# Editing a helical minibinder against a DUF1018 protein

The starting design was a 63-residue minibinder with two helices, set against a largely helical site on a DUF1018 domain-containing protein. None of these binders was made or tested in a lab, so every structure and outcome is a prediction.

Target sequence: MTAKPLSPAQLKKIQTMFGKLGFEPEDKQGIISSLTNGRATSTKDITFDEAKYLINYLVGQAEPDKVTYQEQCRKVIGRIYRLSYEIGMSYGDTPEDKLMNCAKINKFCRERGAVKKNINEMNLQELKKTHKQFEAILQNNFDNAIRQLIRKSINQKVVMK

Starting binder sequence: SEKEERMERLEENYERAALELIGILIDNPDKLSEEEIRAIKKNLFELYRSYQRELNEVERQRQ

Computed backbone of the complex, before any changes:
């Protein structure tokens, strides 16, 4: 089996990015050789996976703040989803469960959230605000659970004695 | 049902462990350092989070 070659769309994107960034032919050859560990020197000879990596790298060279920003957003979204399990909003791990979890989180955010938007519509600061809200829900649930447990314990001691 | 029994066991185990930690705080108000109190409170919180994750896992099996 041979590795899947890059697609025509990937080739076009890479050539556009090389042109946009102003790379000379020698720079392109060096990048391709480094990417492929010496196997290739022409863009057309790289694999699908190598092209995917190269596109991400070139986007990072052209728009470094955008790639970093998107990574930060993804991390905060992941934290919100993890917290949603701990507060009883989300459950399970099937594709259907994940769709339902997403719908529940978005409904909460639109109706009760500090930011009245779906998660995918939020910027980084709005995501961080939503994350803090989910942390506060967890903290409040814990505080309430401890109060109830202490009251239950006191009542049991009085009844037993 | 088997699911209800698992949930009851999880609750009983959580409550027993949590009351043990709470008891340490209540029974020793002047004998614990601030660091020890903070550690016990942190352990209580992490115990609660663990219990919630286990409950969520059991509840994903609808019954």
């Amino acid at each position: 089996m041979t590795a899947k070659p890059l697609s025509p769309a990937q080739l076009k994107k890479i050539q556009t990015m090389f042109g946009k960034l102003g790379f000379e032919p020698e720079d392109k050859q060096g990048i391709i050789s480094s990417l492929t560990n010496g196997r290739a020197t022409s863009t057309k000879d790289i694999t699908f996976d190598e092209a995917k990596y190269l596109i991400n790298y070139l986007v990072g060279q052209a728009e470094p703040d955008k790639v970093t920003y998107q990574e930060q957003c993804r991390k905060v979204i992941g934290r919100i989803y993890r917290l949603s399990y701990e507060i009883g909003m989300s459950y399970g791990d099937t594709p259907e469960d994940k769709l339902m979890n997403c719908a529940k989180i978005n409904k909460f955010c639109r109706e009760r959230g500090a930011v009245k938007k779906n998660i995918n519509e939020m910027n980084l600061q709005e995501l961080k605000k939503t994350h803090k809200q989910f942390e506060a829900i967890l903290q409040n649930n814990f505080d309430n659970a401890i109060r109830q447990l202490i009251r239950k314990s006191i009542n049991q001691k009085v009844v037993m004695k | 049902s088997e699911k209800e029994e698992r949930m009851e066991r999880l609750e009983e185990n959580y409550e027993r462990a949590a009351l043990e930690l709470i008891g340490i705080l209540i029974d020793n108000p002047d004998k614990l350092s601030e660091e020890e109190i903070r550690a016990i409170k942190k352990n209580l919180f992490e115990l609660y989070r663990s219990y919630q994750r286990e409950l969520n896992e059991v509840e994903r099996q609808r019954q």

The binder's first helix laid Glu15, Leu19 and Ile22 along the target's surface from Ile146 to Ser153. On its second helix, Leu44, Phe45 and Tyr48 gathered around the target's Phe142. Farther along, the interface turned polar: the binder's Arg49, Gln52 and Arg53 met the target's Glu86, while its Asn56 and Arg60 reached the target loop around Tyr91.

Each candidate was made by editing the template, meaning the best design up to that point.

## 1. L44A

The binder's Leu44, which rested against the target's Phe142, was trimmed to alanine. Computed binding held steady, and the template kept its leucine. Alanine still touched Phe142, which may have been enough in this setting.

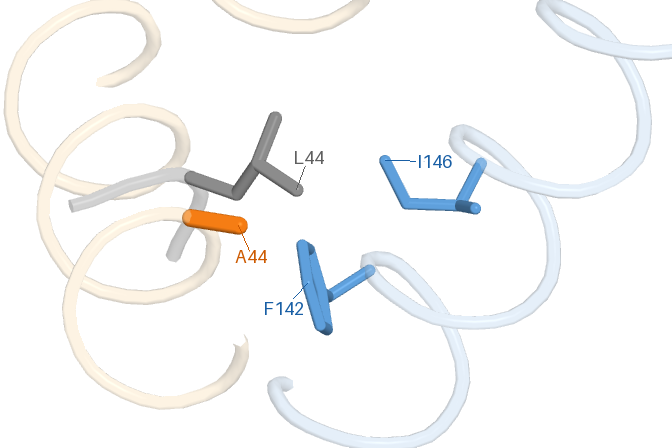
L44A beside the target's Phe142 and Ile146, with the old side chain gray, the new one orange and target residues blue. Dashes in these pictures mark polar contacts in a single prediction; the text goes by what most predictions agree on, which may be fewer bonds.

## 2. N56Q

This edit lengthened the binder's Asn56, which hydrogen-bonded to the target backbone at Tyr85 and Ser90 and leaned on Tyr91. Predicted affinity was lower. Glutamine only grazed that region and lost the hydrogen bonds, suggesting that its extra methylene put the amide out of register with the backbone.

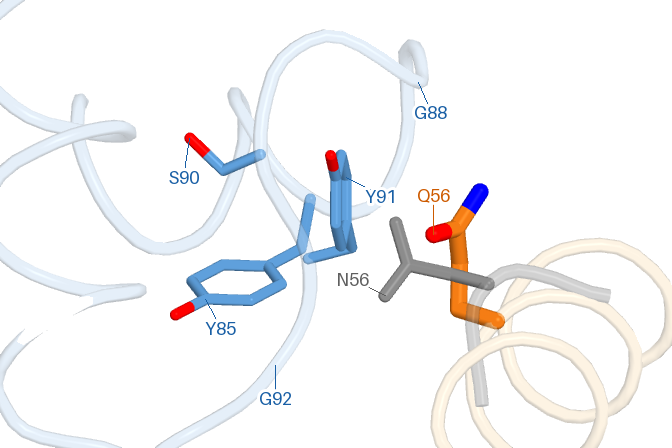
N56Q near the target's Tyr85, Ser90 and Tyr91.

## 3. R49N

Asparagine replaced the binder's Arg49, which formed a salt bridge with the target's Glu86 and lay against Leu138. Computed binding went down sharply, and the model could no longer place the binder reliably. Short, neutral asparagine probably lacked both the reach and the charge for this spot.

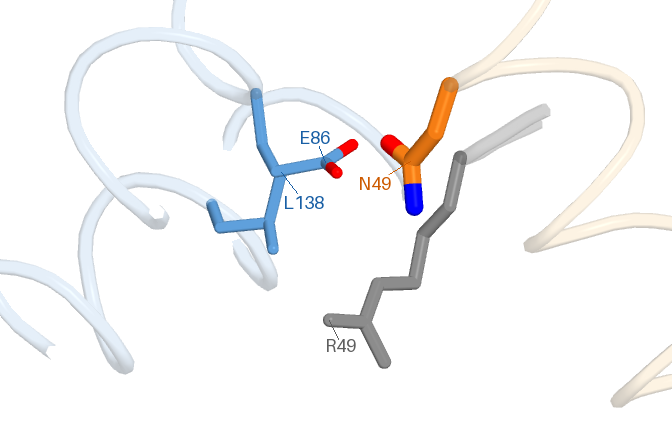
R49N with the target's Glu86 and Leu138.

## 4. F45P and R60Y

Proline replaced the binder's Phe45, which touched the target's Leu138 and Phe142. Tyrosine replaced its Arg60, which met the target's Tyr91 and Gly92 and paired with Asp93. The candidate was far less likely to bind, by the model, and had no dependable pose. Proline tends to disrupt a helix, making it a natural suspect, but neither edit was tried alone.

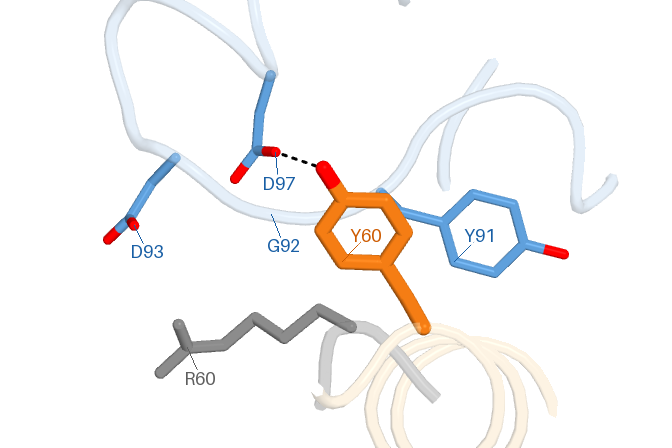
R60Y near the target's Tyr91, Gly92 and Asp93.

## 5. I22F

On the first helix, the binder's Ile22 sat against the target's Ile146 and Ile150. With phenylalanine there, predicted affinity was lower. The ring kept only the Ile150 contact, so a flat aromatic group may fit this hydrophobic patch less well than a compact, branched one.

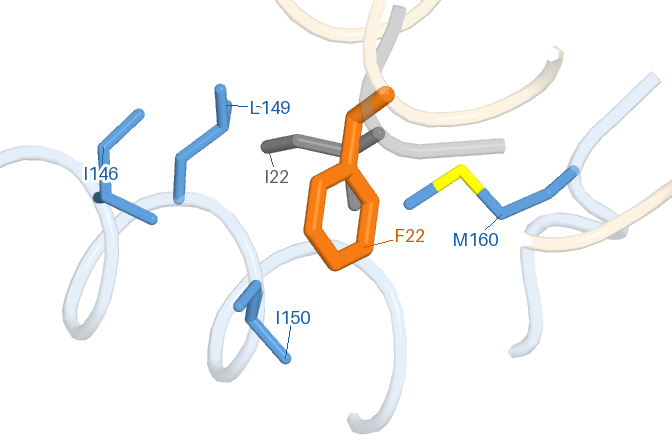
I22F beside the target's Ile146, Leu149 and Ile150.

## 6. F45L and N56Q

This candidate put leucine at the binder's Phe45, which touched the target's Leu138 and Phe142, and glutamine at the backbone-binding Asn56. Computed binding went down. Leucine reached only Phe142, while glutamine lay on the target's Tyr91 without the old hydrogen bonds. N56Q had already been unfavorable alone, so the effect of F45L remained unclear.

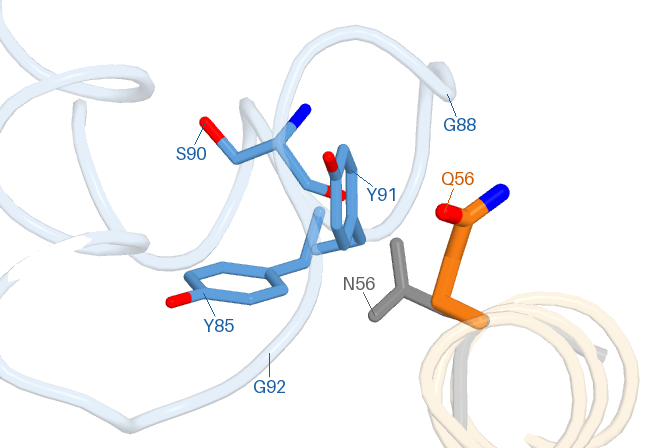
N56Q among the target's Tyr85, Gly88, Ser90 and Tyr91.

## 7. L19W

The binder's Leu19, in contact with the target's Leu149 and Ser153, grew into tryptophan. By the model, this candidate was less likely to bind. Tryptophan kept those partners and added Ile150, so the contacts did not explain the decline. Touching more of a target need not mean fitting it better.

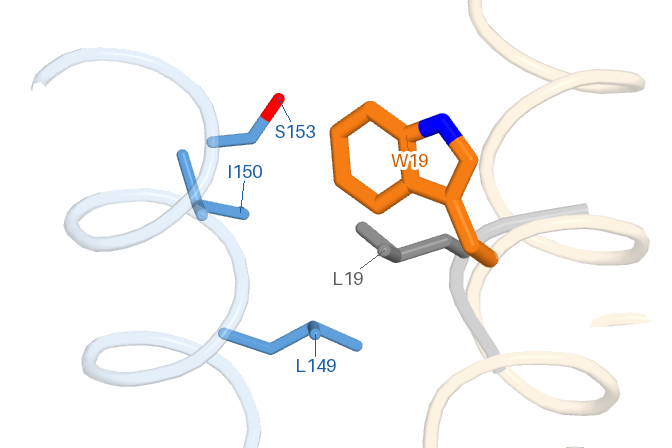
L19W with the target's Leu149, Ile150 and Ser153.

## 8. F45W and N56W

Tryptophan replaced both the binder's Phe45, on the target's Leu138 and Phe142, and its Asn56, bonded to the target backbone beside Tyr91. Predicted affinity was much lower.

Trp45 added a contact with the target's Gln139. Trp56 kept the Tyr85 hydrogen bond but left Ser90 and Tyr91 to lie against Tyr85 and Gly88. The binder's Tyr48 also lost the target's Leu138, while its Tyr14 and Ile22 picked up Leu149. The added bulk may have shifted the whole fit, though neither edit could be singled out.

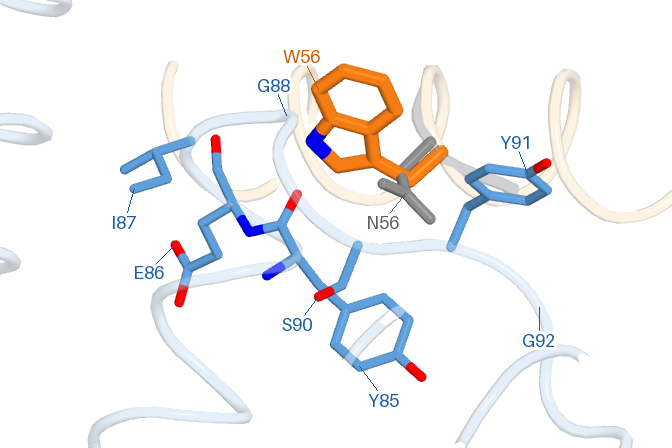
N56W near the target's Tyr85, Gly88, Ser90 and Tyr91.

## 9. L44D

Aspartate took the place of the binder's Leu44, next to the target's Phe142. Computed binding went down steeply. The contact remained, but now set a negative charge against an aromatic ring. Since alanine had been tolerated on this template, the likely cost was drawing a carboxylate away from water into a greasy patch.

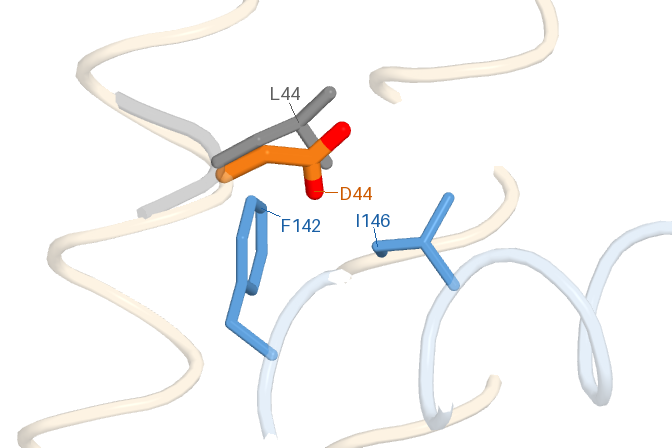
L44D beside the target's Phe142 and Ile146.

## 10. E57Q

The binder's Glu57, which had no lasting contact with the target, became neutral glutamine. Predicted affinity was higher, and this candidate became the template.

Gln57 found no steady partner either. The binder even lost its Asn56 hydrogen bond to the target's Ser90 and its Arg60 salt bridge to Asp93, so the contacts did not account for the gain. One possibility is that shedding negative charge helped on a helix facing acidic target residues.

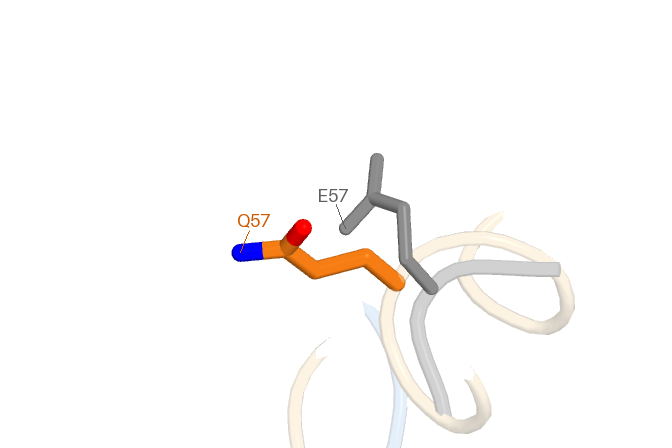
E57Q, with no target residue near enough to be drawn.

## 11. Q63R

Arginine replaced the binder's terminal Gln63, which had no regular partner on the target. Computed binding was essentially unchanged, and the edit was not kept. Arginine also stayed unengaged, perhaps leaving its charge too exposed to matter.

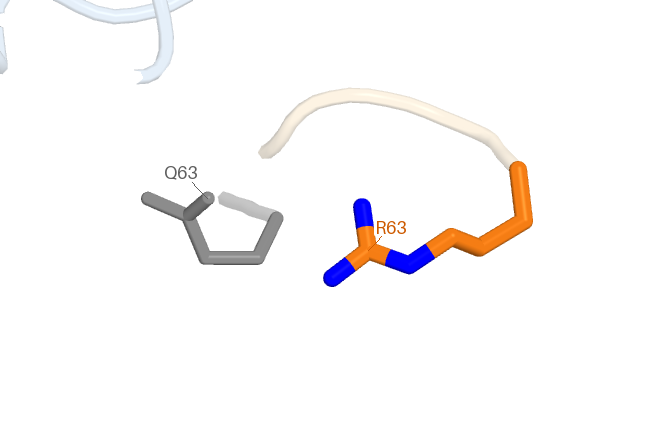
Q63R, with the old binder overlaid on the new pose and no target residue near enough to be drawn.

## 12. E15L and I40L

Two binder residues became leucine: Glu15, which touched the target's Leu149 and formed a salt bridge with Lys152, and Ile40, which had no steady target contact. Computed binding went up, and both edits entered the template.

Leu15 kept Leu149 without the salt bridge, and Leu40 stayed off the interface. The binder's Leu44 gained the target's Ile146 and its Gln61 gained Tyr91, while its Leu19 lost Leu149 and its Ile22 lost Ile146. A nonpolar neighbor may suit Leu149, or the helices may have settled differently; the credit belonged to the pair.

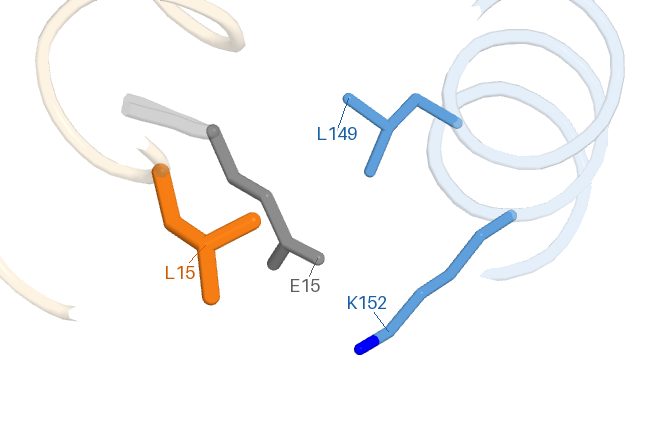
E15L with the target's Leu149 and Lys152.

## 13. R49I and R53Y

The binder's Arg49 and Arg53, both salt-bridged to the target's Glu86, became isoleucine and tyrosine. Arg49 had also touched the target's Leu138, and Arg53 had sat near its like-charged Arg82. The model rated this candidate far less likely to bind and found no convincing placement. Leaving Glu86 without these positive partners probably outweighed any relief from repulsion.

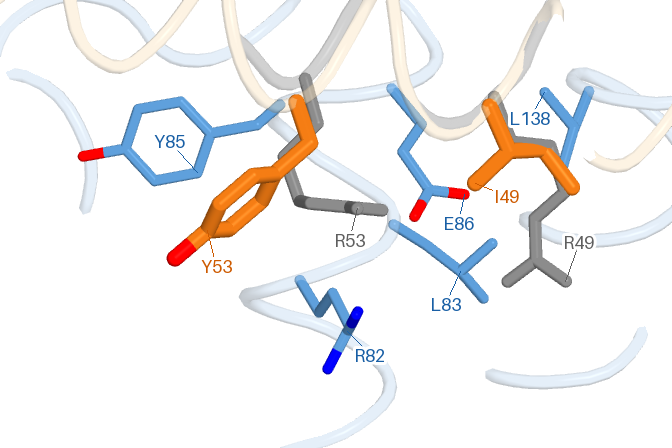
R49I and R53Y overlaid on the earlier design's pose, near the target's Arg82, Glu86 and Leu138.

## 14. F45K and Q61F

Lysine replaced the binder's Phe45, on the target's Leu138 and Phe142. Phenylalanine replaced its Gln61, which by now touched the target's Met100 and hydrogen-bonded to Asn101 and the Tyr91 backbone. Predicted affinity was far lower, and the pose became uncertain. Either a charge in the hydrophobic patch or the loss of a hydrogen-bonding amide could have been responsible, or both.

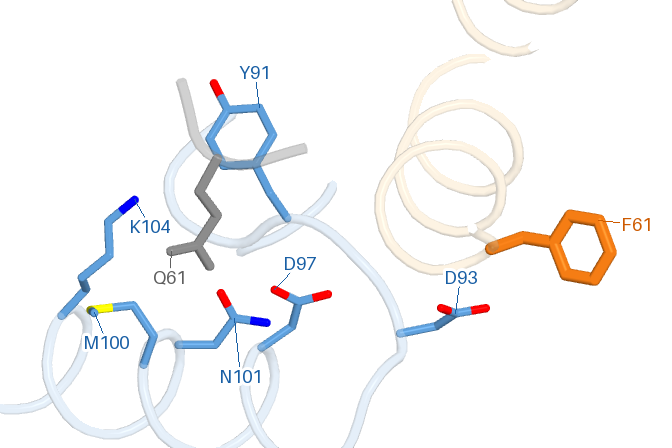
Q61F overlaid on the earlier design's pose, near the target's Tyr91, Met100 and Asn101.

## 15. Y48W and Q63F

The binder's Tyr48, spread across the target's Leu138, Asn141, Phe142 and Ala145, became tryptophan, and its unengaged Gln63 became phenylalanine. Computed binding stayed about level, so the template stood. Trp48 kept the same partners, Phe63 brushed the target's Met100, and the binder's Lys3 gained a salt bridge to the target's Asp93. Position 48 appeared to have room for a larger ring, at least in this pairing.

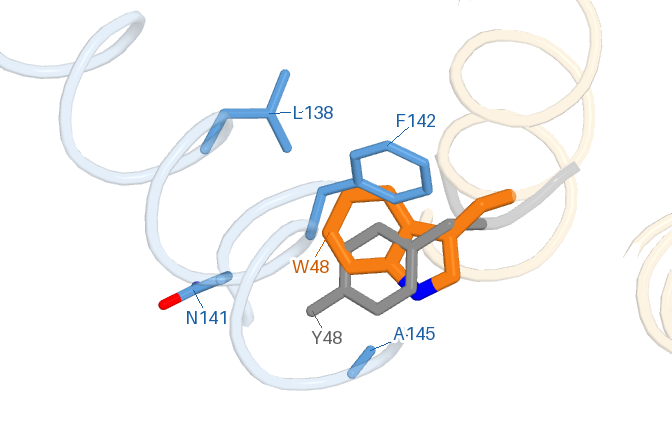
Y48W against the target's Leu138, Asn141, Phe142 and Ala145.

## 16. Q52N

This edit shortened the binder's Gln52, which lay against the target's Glu86. Predicted affinity was lower. Asparagine kept the contact and added a hydrogen bond to the Glu86 backbone, leaving the decline without an obvious structural explanation.

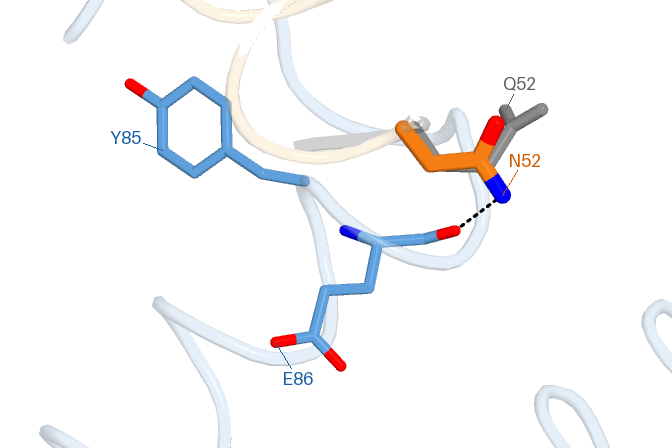
Q52N beside the target's Tyr85 and Glu86.

## 17. D27Q and R53M

Two charged binder residues became neutral: Asp27, paired with the target's Lys157, and Arg53, paired with Glu86 near Arg82. Computed binding went down by a wide margin. Gln27 lost steady contact, Met53 lay on the target's Tyr85 and Glu86, and the binder's Leu19 regained Leu149. The new packing apparently could not replace the salt bridges, though their separate worth was unresolved.

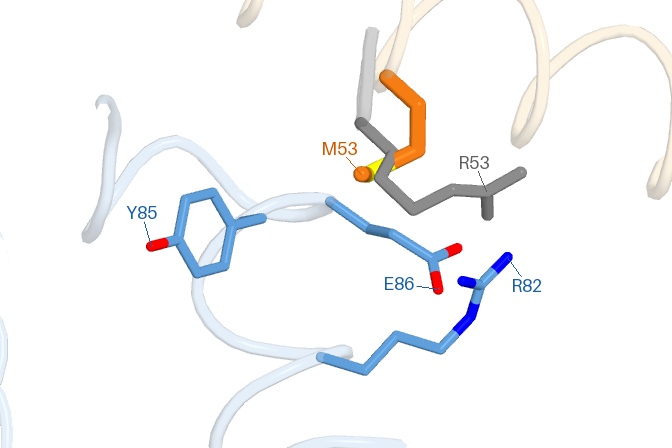
R53M with the target's Arg82, Tyr85 and Glu86.

## 18. E59R

This edit reversed the charge of the binder's Glu59, which rested on the target's Tyr91 and shared a backbone-to-backbone hydrogen bond with Gly92. The candidate was more likely to bind, by the model, and became the template. Arginine made the same contacts, so they did not explain the gain. Longer-range attraction to the target's Asp93 and Asp97 may have helped.

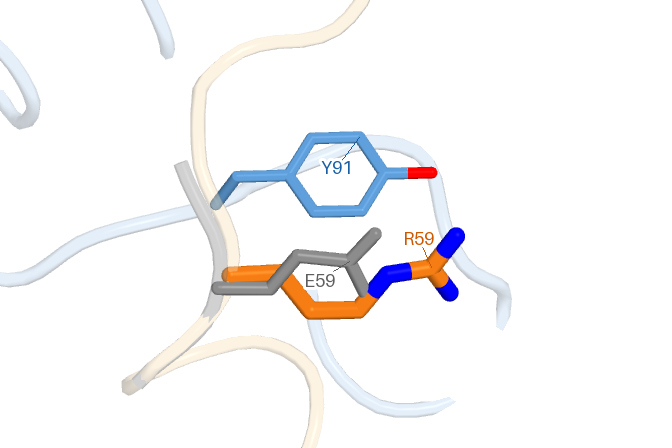
E59R beside the target's Tyr91.

## 19. L44A

Alanine again replaced the binder's Leu44, which now touched the target's Ile146 as well as Phe142. Predicted affinity was much lower, with no trustworthy pose, and leucine stayed. The same edit had been neutral in the starting design, so the interface had seemingly come to depend on leucine's reach.

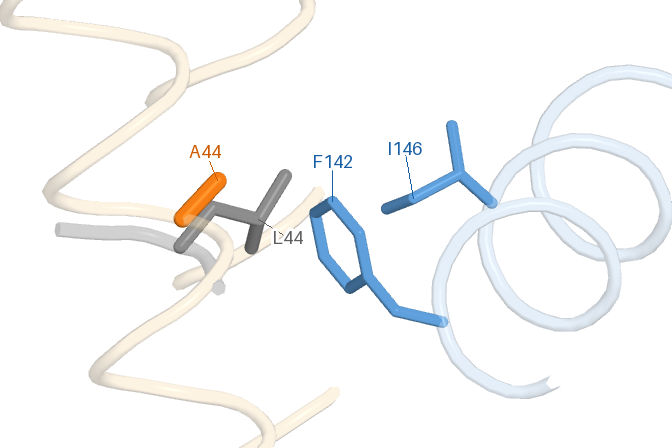
L44A near the target's Phe142 and Ile146.

## What this target wants from a binder

The best design was candidate 18, carrying E15L, I40L, E57Q and E59R. Its predicted affinity was far higher than the starting design's, and its interface was modelled with confidence.

Final binder sequence: SEKEERMERLEENYLRAALELIGILIDNPDKLSEEEIRALKKNLFELYRSYQRELNQVRRQRQ

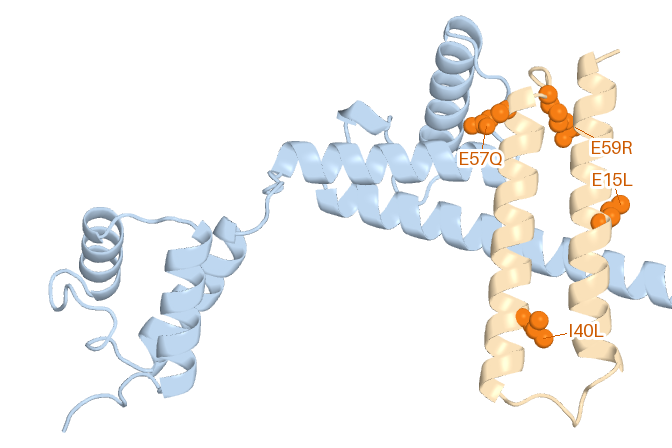
The final complex, with the target pale blue, the binder pale orange and side chains that differ from the start as orange spheres.

The predictions favor a hydrophobic cluster around the target's Phe142: leucine at binder position 44, phenylalanine at 45 and an aromatic ring at 48. On the binder's first helix, they prefer Leu19 and Ile22 to the larger aromatics tried. Its Leu15 also fits against the target's Leu149, although that edit was only tried together with I40L.

Around the target's Glu86, they favor arginines at binder positions 49 and 53, with the clearest evidence for 49. Amide length matters too: glutamine suits 52, while asparagine suits 56, where it bonds to the target backbone.

Near the target's Tyr91 loop, they favor a less acidic binder, with glutamine at 57 and arginine at 59. In the final model, the binder's Gln57 rested on the target's Tyr85, and its Gln61 hydrogen-bonded to Tyr91, Asp97, Asn101 and Lys104, which argues for keeping position 61 polar.

The predictions discourage charge or proline in the hydrophobic cluster, extra bulk at 56 and removal of the arginines facing Glu86, though some of that evidence came from paired edits. They also warn against assuming that an edit tolerated on one template will be tolerated on the next.